A phenylalanine on a helix, just ahead of a loop with exposed backbone, is the landmark of this site on the HPr-rel-A system PqqD family protein from Rhodoferax fermentans. The binder is an antibody Fv. All structures and binding outcomes here are computational estimates, and none has been measured.

Target: MTTWCCPRAKDLSLRIWSEGGVVFDDANAQLHELTPIAGEVLNQLLTGGSLTAHEILFNVLGEAPSAEEAVQMKQLLLHFKAMDIIECICLDSPATITTQQN

Starting Fv: VH: EVQLLESGGGVVQPGGSLRLSCAASGFRFRAKMMNWVRQAPGRGLEWVSAISGSGGRTYYADSVKGRFTISRDNSKNTLYLQMNSLRAEDTAVYYCAKLTIKEEDDDFGTYLEYWGQGTLVTVSS VL: DIVMTQSPLSLPVTPGEPASISCRSSQSLEYSGGNTLLDWYLQKPGQSPQLLIYLASKRASGVPDRFSGSGSGTDFTLKISRVEAEDVGVYYCMQALRLPLTFGQGTRLEIK

Structure prediction before any mutation:
Amino acid sequence: MTTWCCPRAKDLSLRIWSEGGVVFDDANAQLHELTPIAGEVLNQLLTGGSLTAHEILFNVLGEAPSAEEAVQMKQLLLHFKAMDIIECICLDSPATITTQQN
Amino acid sequence: EVQLLESGGGVVQPGGSLRLSCAASGFRFRAKMMNWVRQAPGRGLEWVSAISGSGGRTYYADSVKGRFTISRDNSKNTLYLQMNSLRAEDTAVYYCAKLTIKEEDDDFGTYLEYWGQGTLVTVSS
Amino acid sequence: DIVMTQSPLSLPVTPGEPASISCRSSQSLEYSGGNTLLDWYLQKPGQSPQLLIYLASKRASGVPDRFSGSGSGTDFTLKISRVEAEDVGVYYCMQALRLPLTFGQGTRLEIK
């Protein structure tokens, strides 16, 4: 299960309006245009914490996503990662097992 | 341990205002969607409002839209509900509740996992 | 809004006997991947609601196995195989597919 976070939040300046948004990356002076949905996705991650794609989508849409929306969200998150705006943290499903001990 | 503690309930006249608070602890409050759910005396549960972890998205039941405002202060781990233009039908116990999305393999469950004890709001002449 | 309808609204039960509560939604609660976003809550007298069942059929932690949930689409059932005194309270179904979250009217389970 993949979680997403934004460790570089302090380097980013996000502005959102009704028809879109922009994020400016102070580290490389790049400006990225955003759809309203993409802007709120990034806003969720800039607030902190680690979220799965489904958590992000429910927060942003107020509903469980369609299969198409889930695919589009994963593509958006991978795009943000490729721009070094966010990071991917995979939760390890086979955590500590039933060990024990003496 | 997760704890949610509501406060701010009381008696108010119709048309009045009240602000509810919910102090949260034991989880990463700033990442989680929070909800208000109410229950009129002797009646069922009614969802009232929700706010995203960032505060950037807010959602309201039609019965309260335009009169109630949900907000949060993530630096204080506190959820708020500002209730204006109160009516007799707003009389209820108001619960603060944490929405959880649990993932098990390919299964994704969504539910109100933790609830506070509630705070009573009475609107009467 | 998705409307949730429960029946019966009042359910007197003899201790040790089974109980069954029905819930219908005004639209399908199926989510991609076969998930059914339907939850059950119990509110015991004087207490806040507590989660019993999620994903229509999965028991929350600490919930006894005499509780079981089933159903898909728009029709759901909560069953208690043998009712005990501590099961008294009001049972609510809730859809978790989209906001506004909506509850059934509640089923009051009482011991005869």

H: and L: mark heavy and light chain residues, numbered sequentially along each chain; target residues have no prefix. That phenylalanine is F58, initially surrounded by H:M33, H:L99, H:I101, H:T110 and L:L99. The parent is always the best design so far.

Trial 1 combines H:E103V, L:L37V and L:L99F. H:E103 hydrogen bonds to T52 and touches M1, L:L37 grazes A64, and L:L99 sits against F58 and G62. With these mutations, binding is expected to decrease and the parent stays. H:V103 touches M1 and H54 but cannot make the T52 bond, L:V37 loses contact, and L:F99 keeps the leucine's partners. Any of them could be responsible.

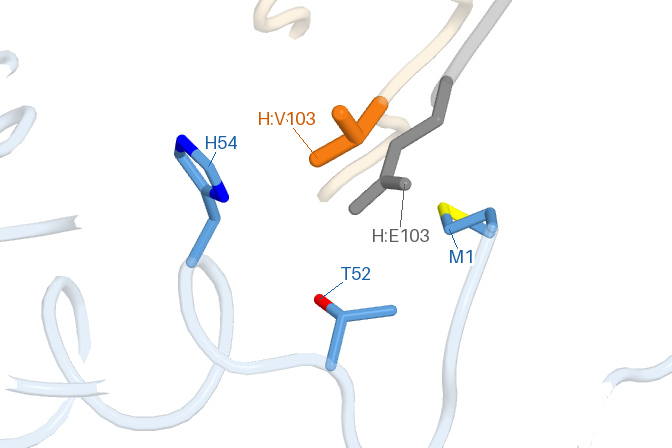
H:E103V near M1, T52 and H54, with the old side chain gray, the new one orange and target residues blue. Each close-up shows one of several predicted models, with close polar atoms joined by dashes; some don't hold up in repeat predictions, and the text doesn't count them.

Trial 2 is H:R30G, in CDR-H1, where the arginine rests on T47. Here the mutation raises predicted binding and is carried forward. The glycine backbone hydrogen bonds to T47, and H:S54 gains a backbone bond to Q44. Shedding a long side chain probably lets the loop settle closer.

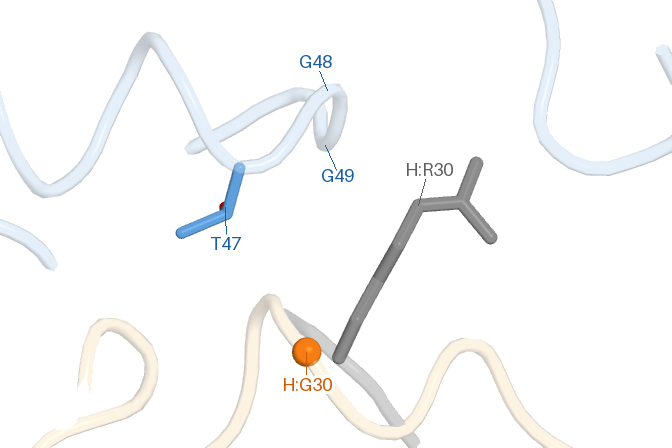
H:R30G with T47, G48 and G49.

Trial 3 is H:I101P, replacing a CDR-H3 residue that lies against E55 and F58. It may render the binder far less potent than the parent, and is dropped. Proline keeps both contacts and adds N59, but the pose shifts and the H:K32 salt bridge to E55 disappears. Its constrained backbone may suit this loop poorly.

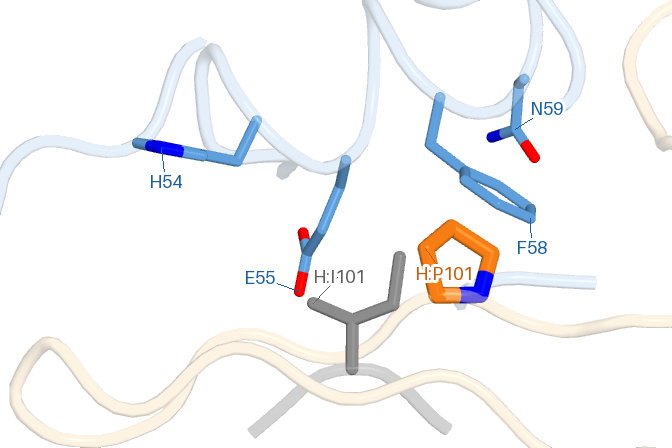
H:I101P with H54, E55, F58 and N59.

Trial 4 makes H:R28H, H:K32N and H:Y59N. H:R28 touches G49, H:K32 pairs with E55, and H:Y59 hydrogen bonds to the backbone of N59, V60 and G62. In silico, affinity is on par with the parent, which stays. H:H28 moves onto T47 and both asparagines make only glancing contact. The pose shifts, and new backbone bonds from H:G30 to N43 and H:A31 to N59 may offset the losses.

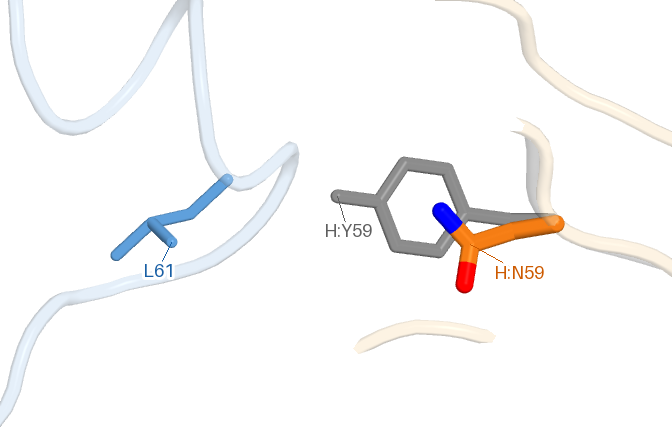
H:Y59N near L61, with the old binder laid onto the new pose.

Trial 5 takes L:L99F alone. This CDR-L3 leucine contacts F58 and G62, with a backbone bond to the latter. The variant is predicted to underperform the parent and is discarded. Local contacts persist, but H:G53 and H:S54 lose their backbone bonds to N59 and Q44. The larger ring may disturb how the heavy chain sits.

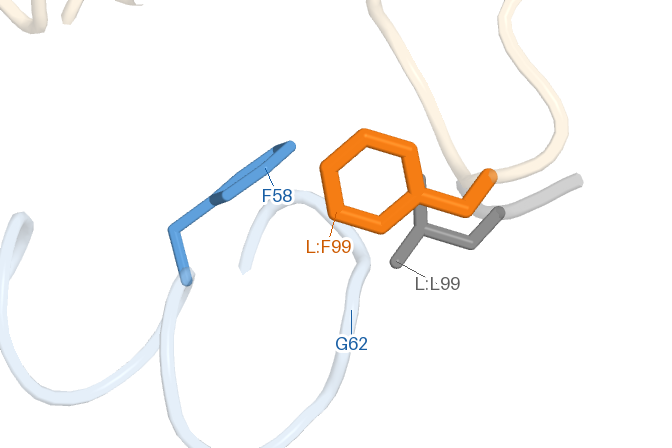
L:L99F with F58 and G62.

Trial 6 brings H:R28S, H:G56Y, L:Y31R and L:R98N. H:R28 touches G49, H:G56 grazes E40 and N43, L:Y31 lies along H54, A64 and P65, and L:R98 touches E63. Binding is expected to fall, so the parent stays. H:Y56 reaches E40, and salt bridges form from L:R31 to E63 and H:R57 to E40. These apparently fail to repay the tyrosine's lost H54 and P65 contacts and several lost CDR-H2 hydrogen bonds, though no mutation is isolated.

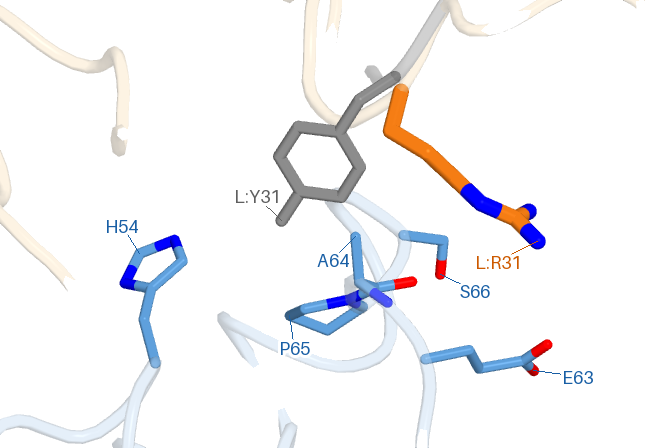
L:Y31R with H54, E63, A64, P65 and S66.

Trial 7 combines H:A31I, H:I101Y and L:L99Y. H:A31 brushes T47, G49 and L51, while the other two flank F58. Here the mutations sharply lower predicted binding and are rejected. The model cannot place this variant reliably, so there are no contacts to interpret. All three add bulk, making crowding plausible.

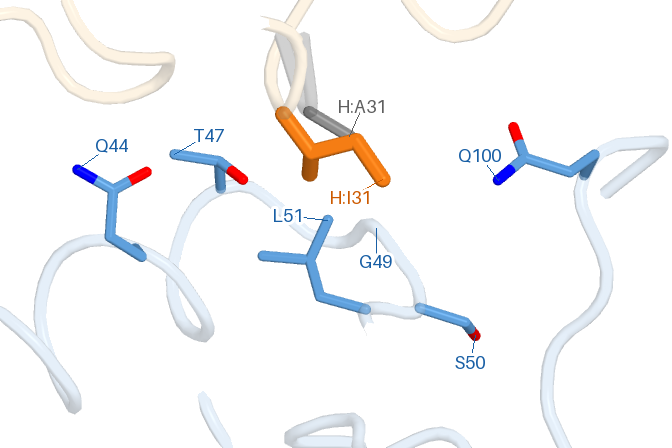
H:A31I with Q44, T47, G49, S50, L51 and Q100, the variant laid onto the earlier design's pose.

Trial 8 isolates H:A31I, at that light contact with T47, G49 and L51. It may leave the binder far less potent, and the parent stays. Isoleucine presses on G49, and the H:G53 and H:S54 backbone bonds vanish again. A branched side chain likely props CDR-H1 away, which could explain much of trial 7.

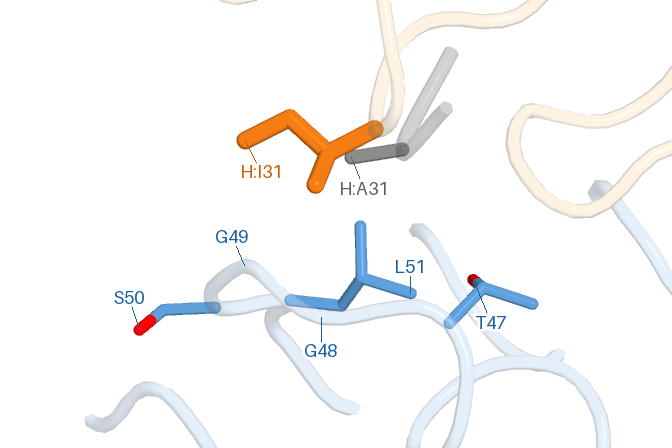
H:A31I with T47, G48, G49, S50 and L51.

Trial 9 makes H:E103Q, H:G109W and L:S32E. Only H:E103 has a steady contact, hydrogen bonding to T52. In silico, affinity improves, and all three are kept. H:Q103 bonds to H54, L:E32 reaches S66 and bonds to the A67 backbone, and H:W109 makes no lasting contact. The added reach may help, as may removing a negative charge near E55, but the credit cannot be divided.

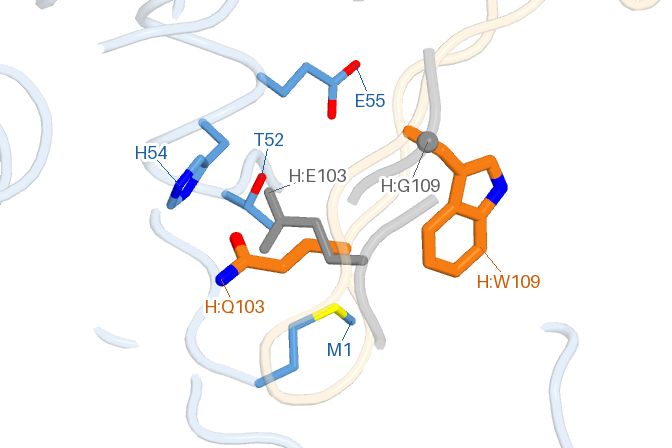
H:E103Q and H:G109W with M1, T52, H54 and E55.

Trial 10 is L:A96V, at a residue just grazing F58. The variant is predicted to match the parent and is not adopted. Valine stays equally peripheral, and H:T110 and L:L99 lose their F58 contacts, apparently at little cost.

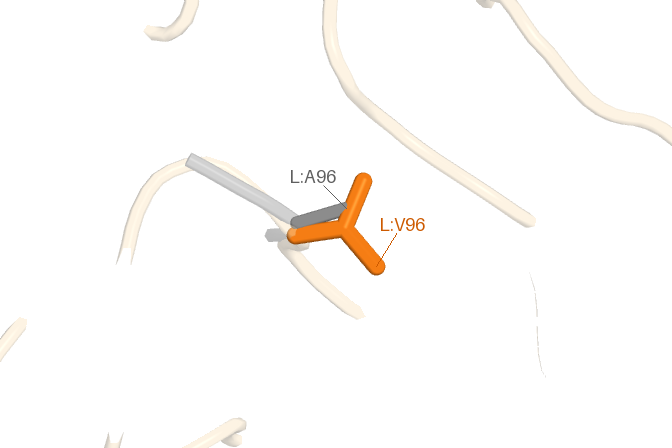
L:A96V, with no target residue close enough to draw.

Trial 11 is H:M33I, where methionine lies across F58 and N59. Binding is expected to drop steeply, so the parent stays. Isoleucine keeps only N59, while the H:K32 salt bridge and an H:S54 bond to N43 disappear. In this setting, the shorter side chain seems unable to reach F58.

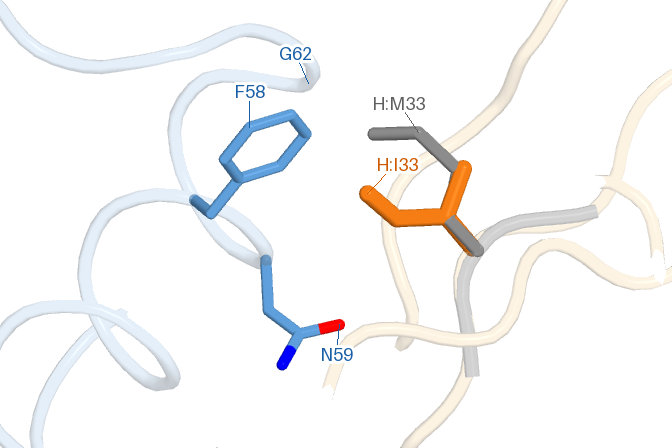
H:M33I with F58, N59 and G62, the old binder laid onto the new pose.

Trial 12 combines H:M33I with H:G56L, H:I101V and H:D105E. H:M33 and H:I101 both touch F58, H:G56 skims E40 and N43, and H:D105 has no steady partner. Here the set raises predicted binding and becomes the parent. The pose shifts: H:I33 now reaches F58, H:V101 adds N59, H:E105 brushes M1, and H:L56 covers E40 and the strand residues I16 and W17. The H:K32 salt bridge and the H:G30 bond to T47 are lost. New hydrophobic contact and repacking around F58 plausibly compensate, so the effect of H:M33I appears to depend on its companions.

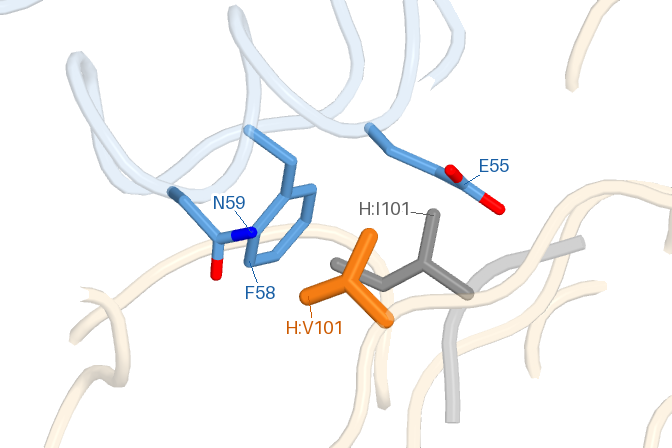
H:I101V with E55, F58 and N59.

Trial 13 is H:S52N, at a CDR-H2 serine now only skimming E40 and N59. It may render the binder more potent, and is kept. Asparagine hydrogen bonds to E40 and the V60 backbone, while H:R57 gives up its V60 bond. The longer amide probably bridges a gap that serine cannot.

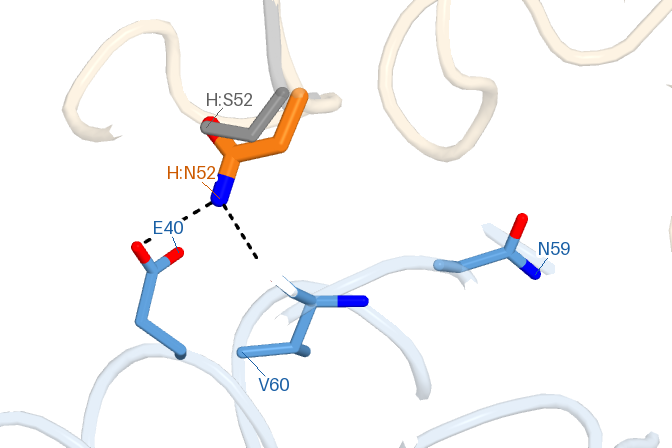
H:S52N with E40, N59 and V60.

Trial 14 is L:L97T, whose original residue bonds to A64 backbone to backbone. In silico, affinity is level with the parent, which stays. Threonine keeps that bond, suggesting the side chain matters little.

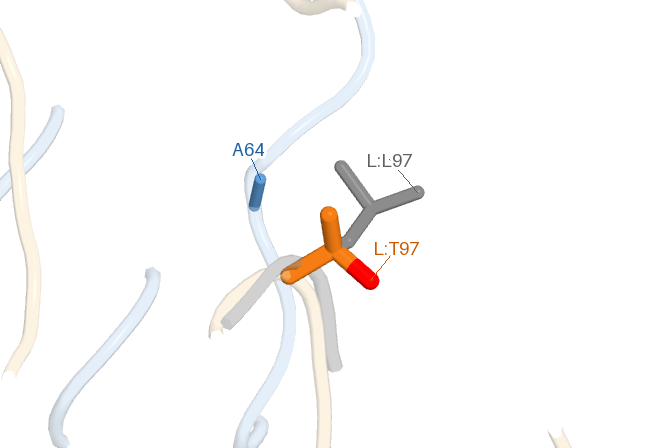
L:L97T with A64.

Trial 15 makes H:G53T, H:K98R, L:L97F and L:R98E. H:G53 grazes N43 and N59, H:K98 has no steady contact, L:L97 bonds to A64, and L:R98 touches E63. The variant is predicted to fall far short of the parent and is dropped. L:F97 adds contact with A64, but L:E98 puts a negative charge beside E63 and H:A31 loses a backbone bond to Q44. Repulsion is a likely contributor, and H:T53 may crowd the nearby helix; neither is tested alone.

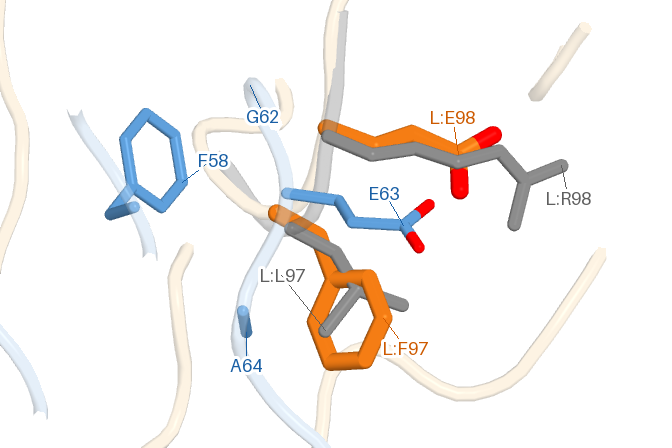
L:L97F and L:R98E with F58, G62, E63 and A64.

The best design comes from trial 13 and is predicted to bind far better than the start, with a confidently modelled interface. It carries H:R30G, H:M33I, H:S52N, H:G56L, H:I101V, H:E103Q, H:D105E, H:G109W and L:S32E.

Final Fv: VH: EVQLLESGGGVVQPGGSLRLSCAASGFRFGAKIMNWVRQAPGRGLEWVSAINGSGLRTYYADSVKGRFTISRDNSKNTLYLQMNSLRAEDTAVYYCAKLTVKQEEDDFWTYLEYWGQGTLVTVSS VL: DIVMTQSPLSLPVTPGEPASISCRSSQSLEYEGGNTLLDWYLQKPGQSPQLLIYLASKRASGVPDRFSGSGSGTDFTLKISRVEAEDVGVYYCMQALRLPLTFGQGTRLEIK

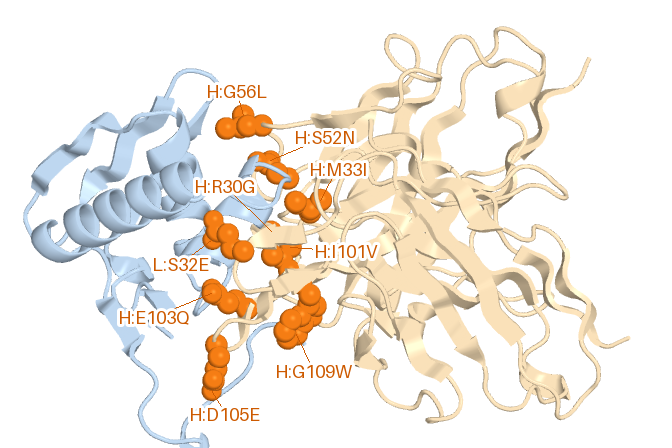
The whole final complex, with the target pale blue, the binder pale orange and side chains that differ from the start as orange spheres.

For this target, the predictions favor surrounding F58 with moderately sized aliphatic side chains at H:33, H:99 and H:101, chosen together and backed by H:F108 and H:T110. E40 suits hydrogen bond donors at H:52 and H:54. The best design also has leucine at H:56 over I16 and W17, neutral glutamine at H:103 by T52 and H54, and L:E32 reaching A67, though each arrived in a group. The G62 to P65 loop is held largely through its backbone, by L:Y31, L:L97 and L:L99. Near T47 and G49, small residues at H:30 and H:31 are favored, while the salt bridge to E55 appears dispensable. The predictions argue against a bulky H:31, proline at H:101, an aromatic at L:99 and, less certainly, an acid facing E63.